The target is a Bro-N domain-containing protein from Enterobacterales.

Target sequence: MAALSIQPISFSFRETHDIRIHLINAEPWFCLKDVCEVLTVDRTSRLLRELDRKGWANCHTSTEGGEQQLVYVNEPNLYRIIFRSNKPEAKQFQNWVFDDVLPTIK

Starting minibinder: SEEELEEIERYLKYYKVAKRVSQEFLDNPEDIGLSEETIENIREFLRNVERRIRKLKKEYIEAL

Modelled complex:
């Protein structure tokens, strides 16, 4: 019951990017599009083939253009995305998750 | 307090997930086709996670 949310929670990364997060069964699921914008990843379908299929799903998300099905990834898949990035932002992003996001989720 | 202990246990859960995923990659790097640069990034990430785990375990004992 409390595991499904229609409205995601937004967290600000460095005041330049907002990352939408759904809480599903009290676990954080991260909007893949938002993560890929931070890490400058353009080929999300290629990325999805490298992730654990049980660790990503479509969720309804209200956007400026209306309701959309956006992909969300769980915590293990988030780390898999981070590991494959050589961008400088990846280090800052992982510390942001550890220092700012996870402490807020209860 | 019980609230402090529960919070620390939740953080430990998250860090243990990060550690497990890191180990999966490092256990079979040639099978996955990881570059040397990526392997080093994962090792650095794992060292950071282990440091955080050690700190939390110490805080847990102090909160008992």
């Amino acid at each position: 019951m409390a595991a499904l949310s229609i409205q995601p929670i937004s967290f600000s990364f460095r005041e330049t990017h907002d990352i939408r997060i759904h809480l599903i069964n009290a676990e954080p699921w991260f909007c893949l599009k938002d993560v890929c914008e931070v890490l400058t990843v353009d080929r999300t379908s290629r990325l999805l083939r490298e992730l654990d299929r049980k660790g990503w799903a479509n969720c309804h998300t209200s956007t400026e253009g209306g309701e959309q099905q956006l992909v969300y990834v769980n915590e293990p898949n988030l780390y898999r995305i981070i590991f494959r990035s050589n961008k400088p932002e990846a280090k800052q992003f992982q510390n942001w998750v550890f220092d700012d996001v996870l402490p807020t989720i209860k | 307090s019980e609230e402090e202990l529960e919070e620390i246990e939740r953080y430990l859960k998250y860090y243990k997930v990060a550690k497990r995923v890191s180990q999966e990659f490092l256990d079979n790097p040639e099978d996955i086709g990881l570059s040397e640069e990526t392997i080093e990034n994962i090792r650095e990430f794992l060292r950071n996670v282990e440091r955080r785990i050690r700190k939390l375990k110490k805080e847990y004992i102090e909160a008992l």

Every structure and effect described here comes from a computed prediction of the interface, and none is measured.

## Positions 17, 21 and 38

True or false: giving the binder isoleucine in place of Val17, methionine in place of Val21 and phenylalanine in place of Thr38 weakens its predicted binding. True, and no reliable pose emerges.

In the starting design, our reference, both valines lie on the first helix against the target's Pro76 and Tyr79, while Thr38 on the second helix grazes its Phe83. All three replacements are larger, so crowding is plausible. The edits are dropped.

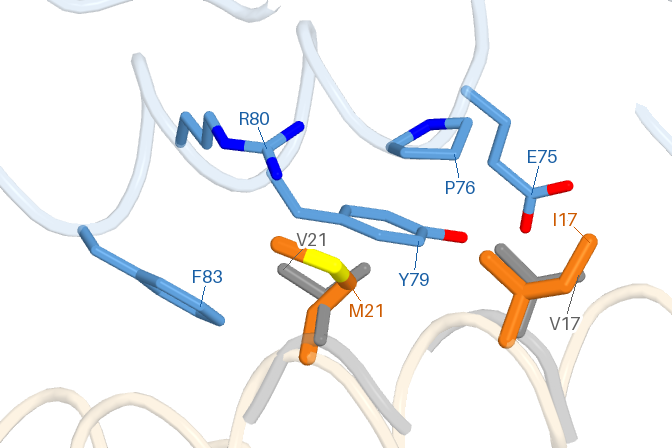
Isoleucine at 17 and methionine at 21 near the target's Pro76, Tyr79 and Phe83, with old side chains gray, new ones orange and target residues blue. The close-ups each come from a single predicted structure, whose polar contacts are dashed; the text goes by what most predictions agree on, which may be fewer bonds.

## Positions 18 and 45

What is your call on valine in place of Ala18 with alanine in place of Phe45: keep, cut or indifferent? Cut; predicted binding worsens sharply.

The binder's Phe45 lies against the target's Tyr79, Phe83, Gln94 and Phe98, and Ala18 meets two of those rings from the other helix. Removing the phenyl group probably leaves a hollow that valine cannot fill.

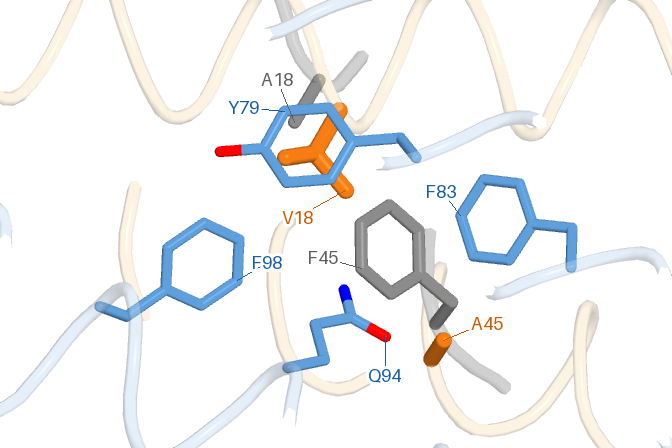
Valine at 18 and alanine at 45 with the target's Tyr79, Phe83, Gln94 and Phe98.

## Positions 25 and 52

Which is predicted to bind more tightly, the reference or a design with tryptophan in place of Phe25 and glycine in place of Arg52? The reference, by far.

The binder's Phe25 rests on the target's Arg80 and Phe83, while Arg52 covers its Phe98 and forms a salt bridge with its Asp99. Glycine can do neither of arginine's jobs and tends to loosen helices, though the bulkier tryptophan may share the blame.

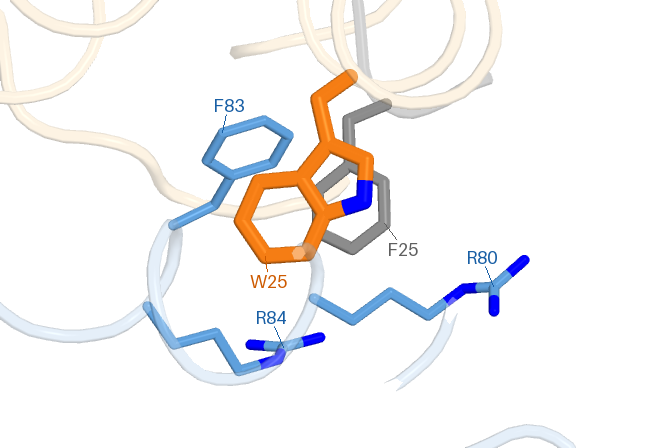
Tryptophan at 25 beside the target's Arg80, Phe83 and Arg84.

## Positions 21, 42 and 44

Does a design with aspartate in place of Val21, tryptophan in place of Ile42 and proline in place of Glu44 weaken or strengthen the modelled association? It weakens it greatly.

Each edit carries a risk. Aspartate brings charge to a nonpolar contact, tryptophan adds bulk where isoleucine meets the target's Phe83, and proline disturbs the helix while removing a salt bridge to the target's Lys91. With no trustworthy pose, we cannot separate them.

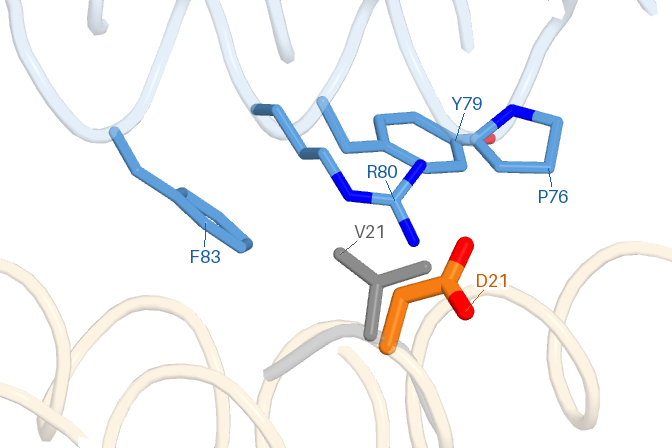
Aspartate at 21, laid onto the reference pose, near the target's Pro76, Tyr79, Arg80 and Phe83.

## Positions 21, 37 and 45

In your opinion, do tryptophan in place of Val21, threonine in place of Glu37 and methionine in place of Phe45 push predicted affinity up or down? Down, a long way.

The binder's Glu37 touches only the target's Asn86, whereas the other two positions face its aromatic rings. Methionine is hydrophobic but lacks a flat face, and tryptophan is much larger than valine, so shape may matter as much as oiliness.

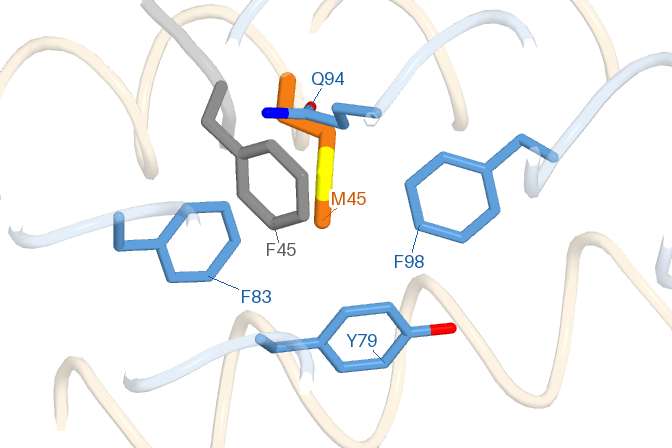
Methionine at 45 among the target's Tyr79, Phe83, Gln94 and Phe98.

## Positions 17 and 25

True or false: isoleucine in place of Val17 with glutamine in place of Phe25 makes a weaker predicted binder. True, although the model still places it on the target.

Ile17 keeps the target's Glu75 and Tyr79 but loses Pro76, and Gln25 keeps Phe83 but loses Arg80. Elsewhere, the binder's Val21 leaves the target's Phe83 and its Arg52 leaves Phe98. The packing seems to loosen across both helices, and the reference stays.

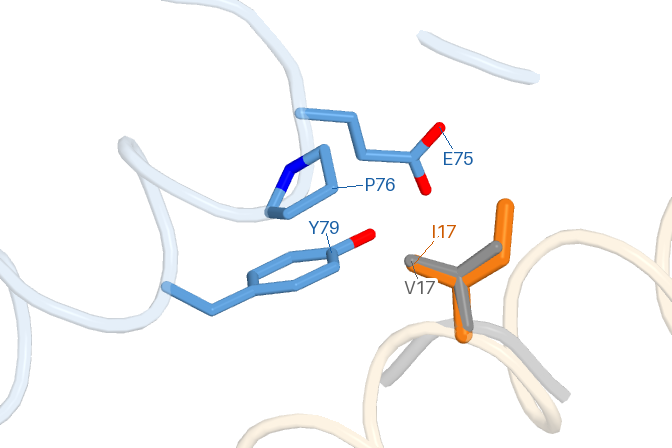
Isoleucine at 17 with the target's Glu75, Pro76 and Tyr79.

## Positions 25, 37 and 45

Keep, cut or indifferent: leucine in place of Phe25, lysine in place of Glu37 and tryptophan in place of Phe45? Cut; expected binding falls steeply.

Both binder phenylalanines normally touch the target's Phe83. One becomes smaller and the other larger, which could spoil the fit on two sides of that ring. The charge reversal beside the target's Asn86 is another possible cause.

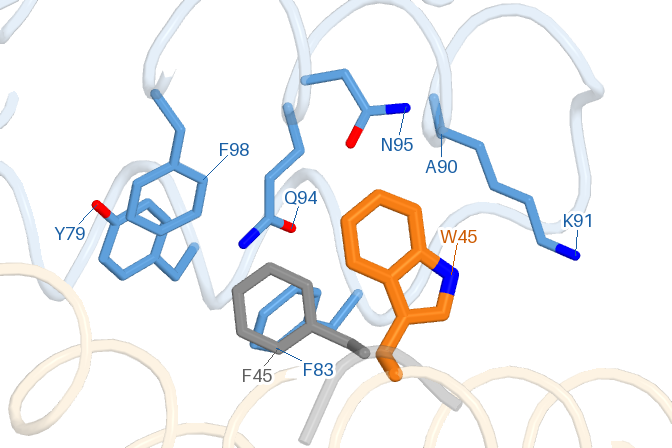
Tryptophan at 45 near the target's Tyr79, Phe83, Gln94 and Phe98.

## Positions 17, 18 and 42

Compare the reference with a design carrying glycine in place of Val17, methionine in place of Ala18 and alanine in place of Ile42: which should bind more tightly? The reference, by a wide predicted margin.

Glycine and alanine strip away carbon that covered the target's Pro76, Tyr79 and Phe83. Methionine adds a long chain where a single methyl group met its Tyr79 and Phe98. Bulk gained at one site apparently fails to replace packing lost at others.

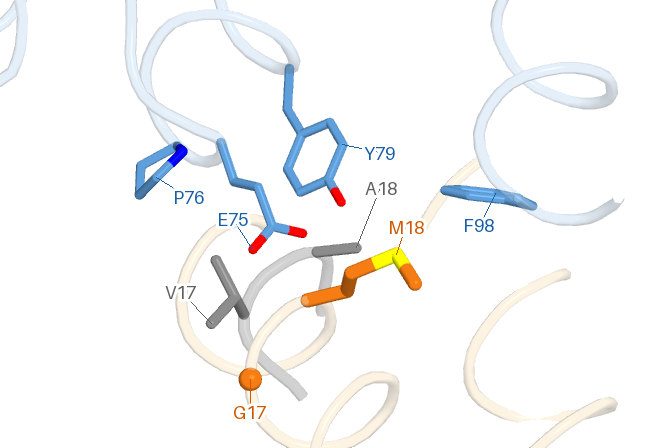
Glycine at 17 and methionine at 18 with the target's Glu75, Pro76, Tyr79 and Phe98.

## Positions 22 and 45

Is the predicted association weakened or strengthened by asparagine in place of Ser22 with tryptophan in place of Phe45? It is much weakened.

The binder's small Ser22 sits against the target's Phe83, so both edits add volume beside that ring. Tryptophan at 45 has now accompanied a lost pose twice, with different partners, which suggests that it fits poorly.

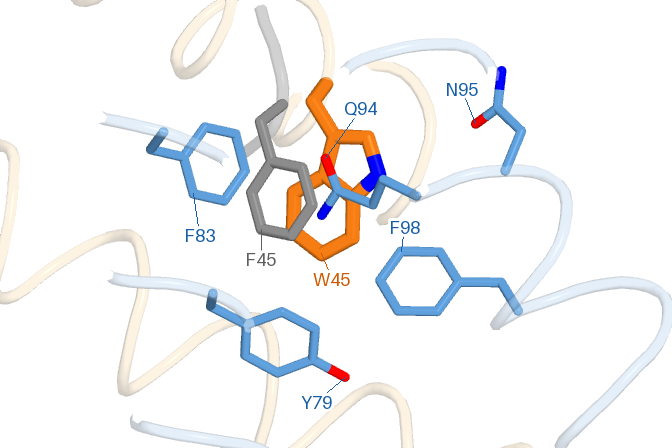
Tryptophan at 45 with the target's Tyr79, Phe83, Gln94, Asn95 and Phe98.

## Positions 22, 44 and 52

Which way does predicted affinity move with histidine in place of Ser22, aspartate in place of Glu44 and lysine in place of Arg52? Far down.

Two edits preserve charge but change reach. Aspartate may fall short of the target's Lys91, and lysine lacks arginine's flat, branched tip for meeting the target's Phe98 and Asp99. Histidine could also crowd its Phe83.

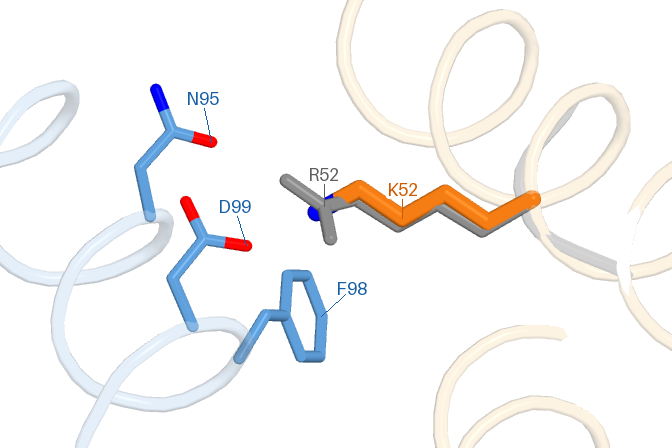
Lysine at 52, laid onto the reference pose, near the target's Asn95, Phe98 and Asp99.

## Positions 13, 18 and 21

True or false: histidine in place of Lys13, glutamate in place of Ala18 and tryptophan in place of Val21 weaken predicted binding. True, and severely.

The binder's Lys13 pairs with the target's Glu27, a salt bridge that a mostly neutral histidine is unlikely to sustain. The other edits bring charge and bulk against the target's Tyr79. Any of these might explain why no dependable complex appears.

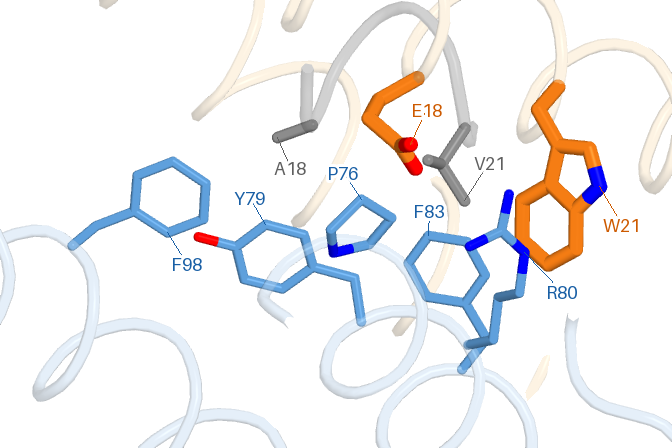
Glutamate at 18 and tryptophan at 21 near the target's Pro76, Tyr79, Phe83 and Phe98.

## Positions 10, 22 and 45

Would you keep, cut or shrug at glutamate in place of Arg10, methionine in place of Ser22 and tyrosine in place of Phe45? Cut; modelled binding is far worse.

The binder's Arg10 donates a hydrogen bond to the backbone of the target's Ile105, which glutamate cannot do. Methionine enlarges position 22, and tyrosine brings a hydroxyl into largely aromatic surroundings, where it may find no partner.

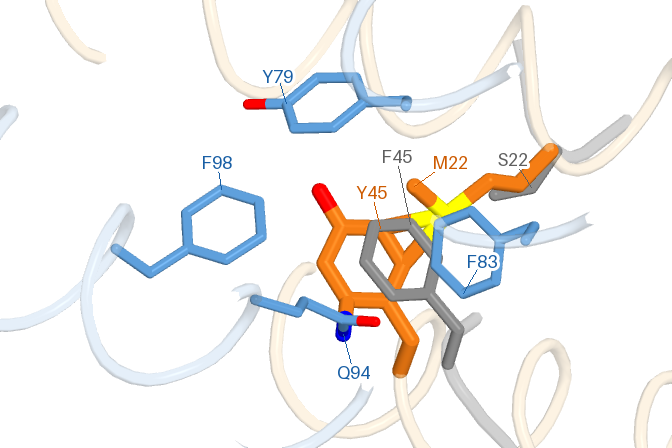
Methionine at 22 and tyrosine at 45 with the target's Tyr79, Phe83, Gln94 and Phe98.

## Positions 18 and 37

Which has the tighter predicted grip, the reference or a design with aspartate in place of Ala18 and isoleucine in place of Glu37? The reference does.

Here a pose survives. Asp18 loses the target's Phe98 and sits near its Glu75, where like charges probably repel, while Ile37 makes no lasting contact. The binder's Tyr14 trades the target's Leu102 for Glu27, and its Asn48 loses a hydrogen bond to the target's Asn95. New contacts from the binder's Tyr11 and Arg52 evidently do not compensate.

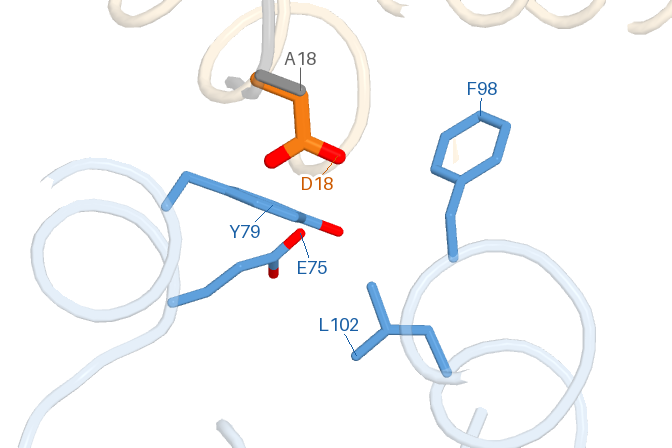
Aspartate at 18 near the target's Glu75, Tyr79, Phe98 and Leu102.

## Positions 25, 41 and 45

Do tryptophan in place of Phe25, leucine in place of Asn41 and tyrosine in place of Phe45 weaken or strengthen the computed association? They weaken it drastically.

The binder's Asn41 only skims the target's Ser85 and Asn86, so the two enlarged rings beside its Phe83 are likelier suspects. Every design that replaces Phe45 has lost its pose, though always alongside other edits.

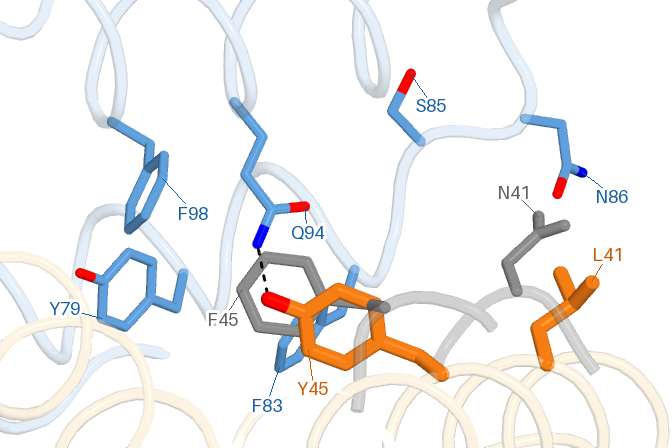
Leucine at 41 and tyrosine at 45 near the target's Tyr79, Phe83, Ser85, Asn86 and Phe98.

## Positions 24 and 44

What do you expect from glutamine in place of Glu24 with arginine in place of Glu44: affinity up or down? Predicted affinity goes far down.

These binder glutamates, one on each helix, form salt bridges with the target's Arg80 and Lys91. Glutamine neutralizes one, and arginine sets a positive charge opposite the lysine. No hydrophobic residue changes, so charge pairing appears to matter in its own right.

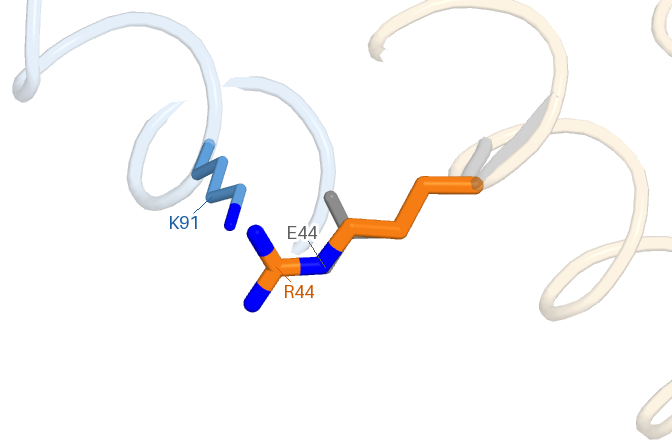
Arginine at 44, laid onto the reference pose, near the target's Lys91.

## Positions 15 and 24

True or false: asparagine in place of Tyr15 with valine in place of Glu24 lowers predicted binding. True, by a large amount.

The binder's Tyr15 leans on the target's Phe98, and a short polar asparagine offers little comparable surface. Valine cannot pair with the target's Arg80. The two losses together probably explain the uncertain pose, and the starting design remains the reference.

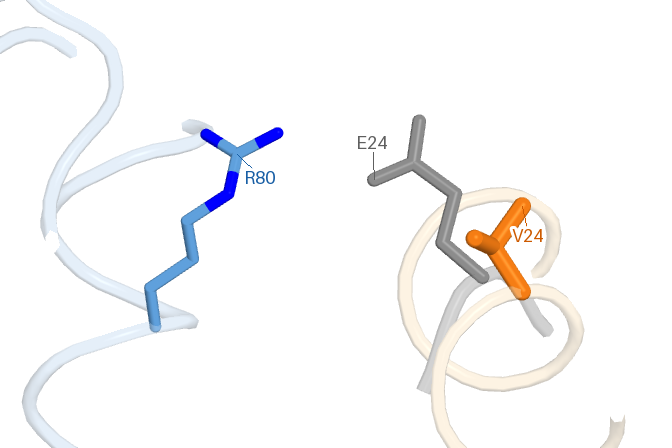
Valine at 24, laid onto the reference pose, beside the target's Arg80.

## Positions 32 and 48

Give me a call on phenylalanine in place of Ile32 with lysine in place of Asn48: keep, cut or indifferent? Keep; predicted binding improves greatly.

In the binder's loop, Ile32 only brushes the target's Arg84, whereas Phe32 lies against it. On the second helix, Lys48 retains asparagine's hydrogen bond to the target's Asn95, lays its carbon chain on Phe98 and adds a salt bridge to Asp99. A long chain with a positive tip seems well suited to an aromatic ring beside an acid. We cannot divide the credit, and both edits enter the new reference.

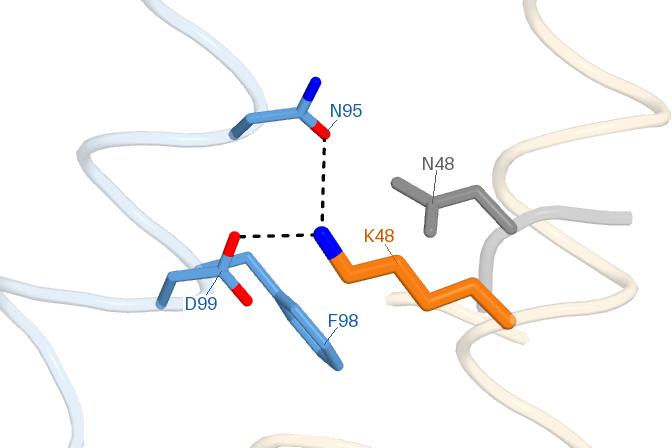
Lysine at 48 with the target's Asn95, Phe98 and Asp99.

## Positions 6, 11 and 38

Set the new reference against a design adding arginine in place of Glu6, leucine in place of Tyr11 and glutamine in place of Thr38: which is predicted to bind more tightly? The edited design.

Where Thr38 hardly reaches the target, the longer Gln38 forms hydrogen bonds with the backbone of its Arg84 and Ser85. Leu11 still rests on the target's Pro103 but gives up tyrosine's hydrogen bond to that residue's backbone. Position 6 has no steady contact before or after. Glutamine is the most visible explanation, though it is not tested alone, and all three edits are kept.

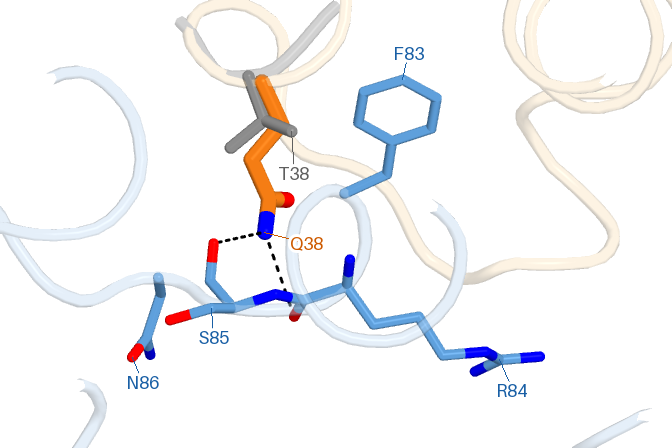
Glutamine at 38 beside the target's Phe83, Arg84, Ser85 and Asn86.

## What this target wants

The best design is this last one, carrying Arg6, Leu11, Phe32, Gln38 and Lys48. It has a confidently modelled interface and far better predicted binding than the start, although Phe32's contact with the target's Arg84 does not clearly persist.

Final minibinder: SEEELREIERLLKYYKVAKRVSQEFLDNPEDFGLSEEQIENIREFLRKVERRIRKLKKEYIEAL

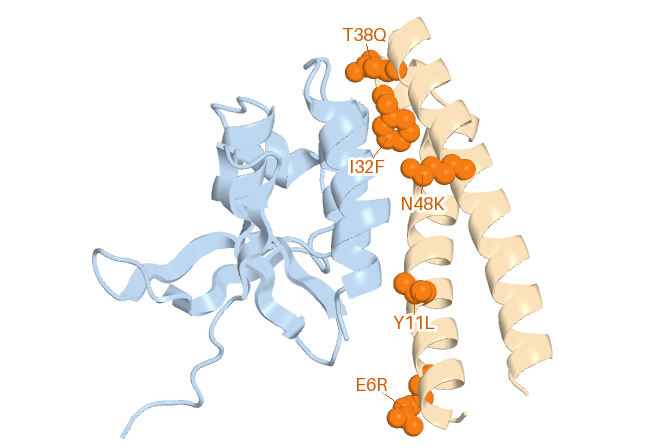
The whole final complex, with the target pale blue, the binder pale orange and side chains that differ from the start as orange spheres.

The predictions favor a closely fitted cover for the target's Tyr79, Phe83 and Phe98. On the binder, that means phenylalanine at 25 and 45, compact residues at 17, 18, 21 and 22, and nonpolar surface from Tyr15, Ile42 and Val49. Its Leu11 and Tyr14 extend the packing to the target's Pro103 and Leu102.

Around this core they favor complementary charge: binder glutamates at 24 and 44 for the target's Arg80 and Lys91, Lys13 for its Glu27, and long positive side chains at 48 and 52 for its Phe98 and Asp99. A polar residue at 38 that reaches the target's backbone also appears useful.

They disfavor resizing the core side chains, putting acids at 18 or 21, breaking salt bridges, and placing glycine or proline in the helices. Since every design combines edits, these preferences are inferences, firmest where the same pattern recurs, as at Phe45.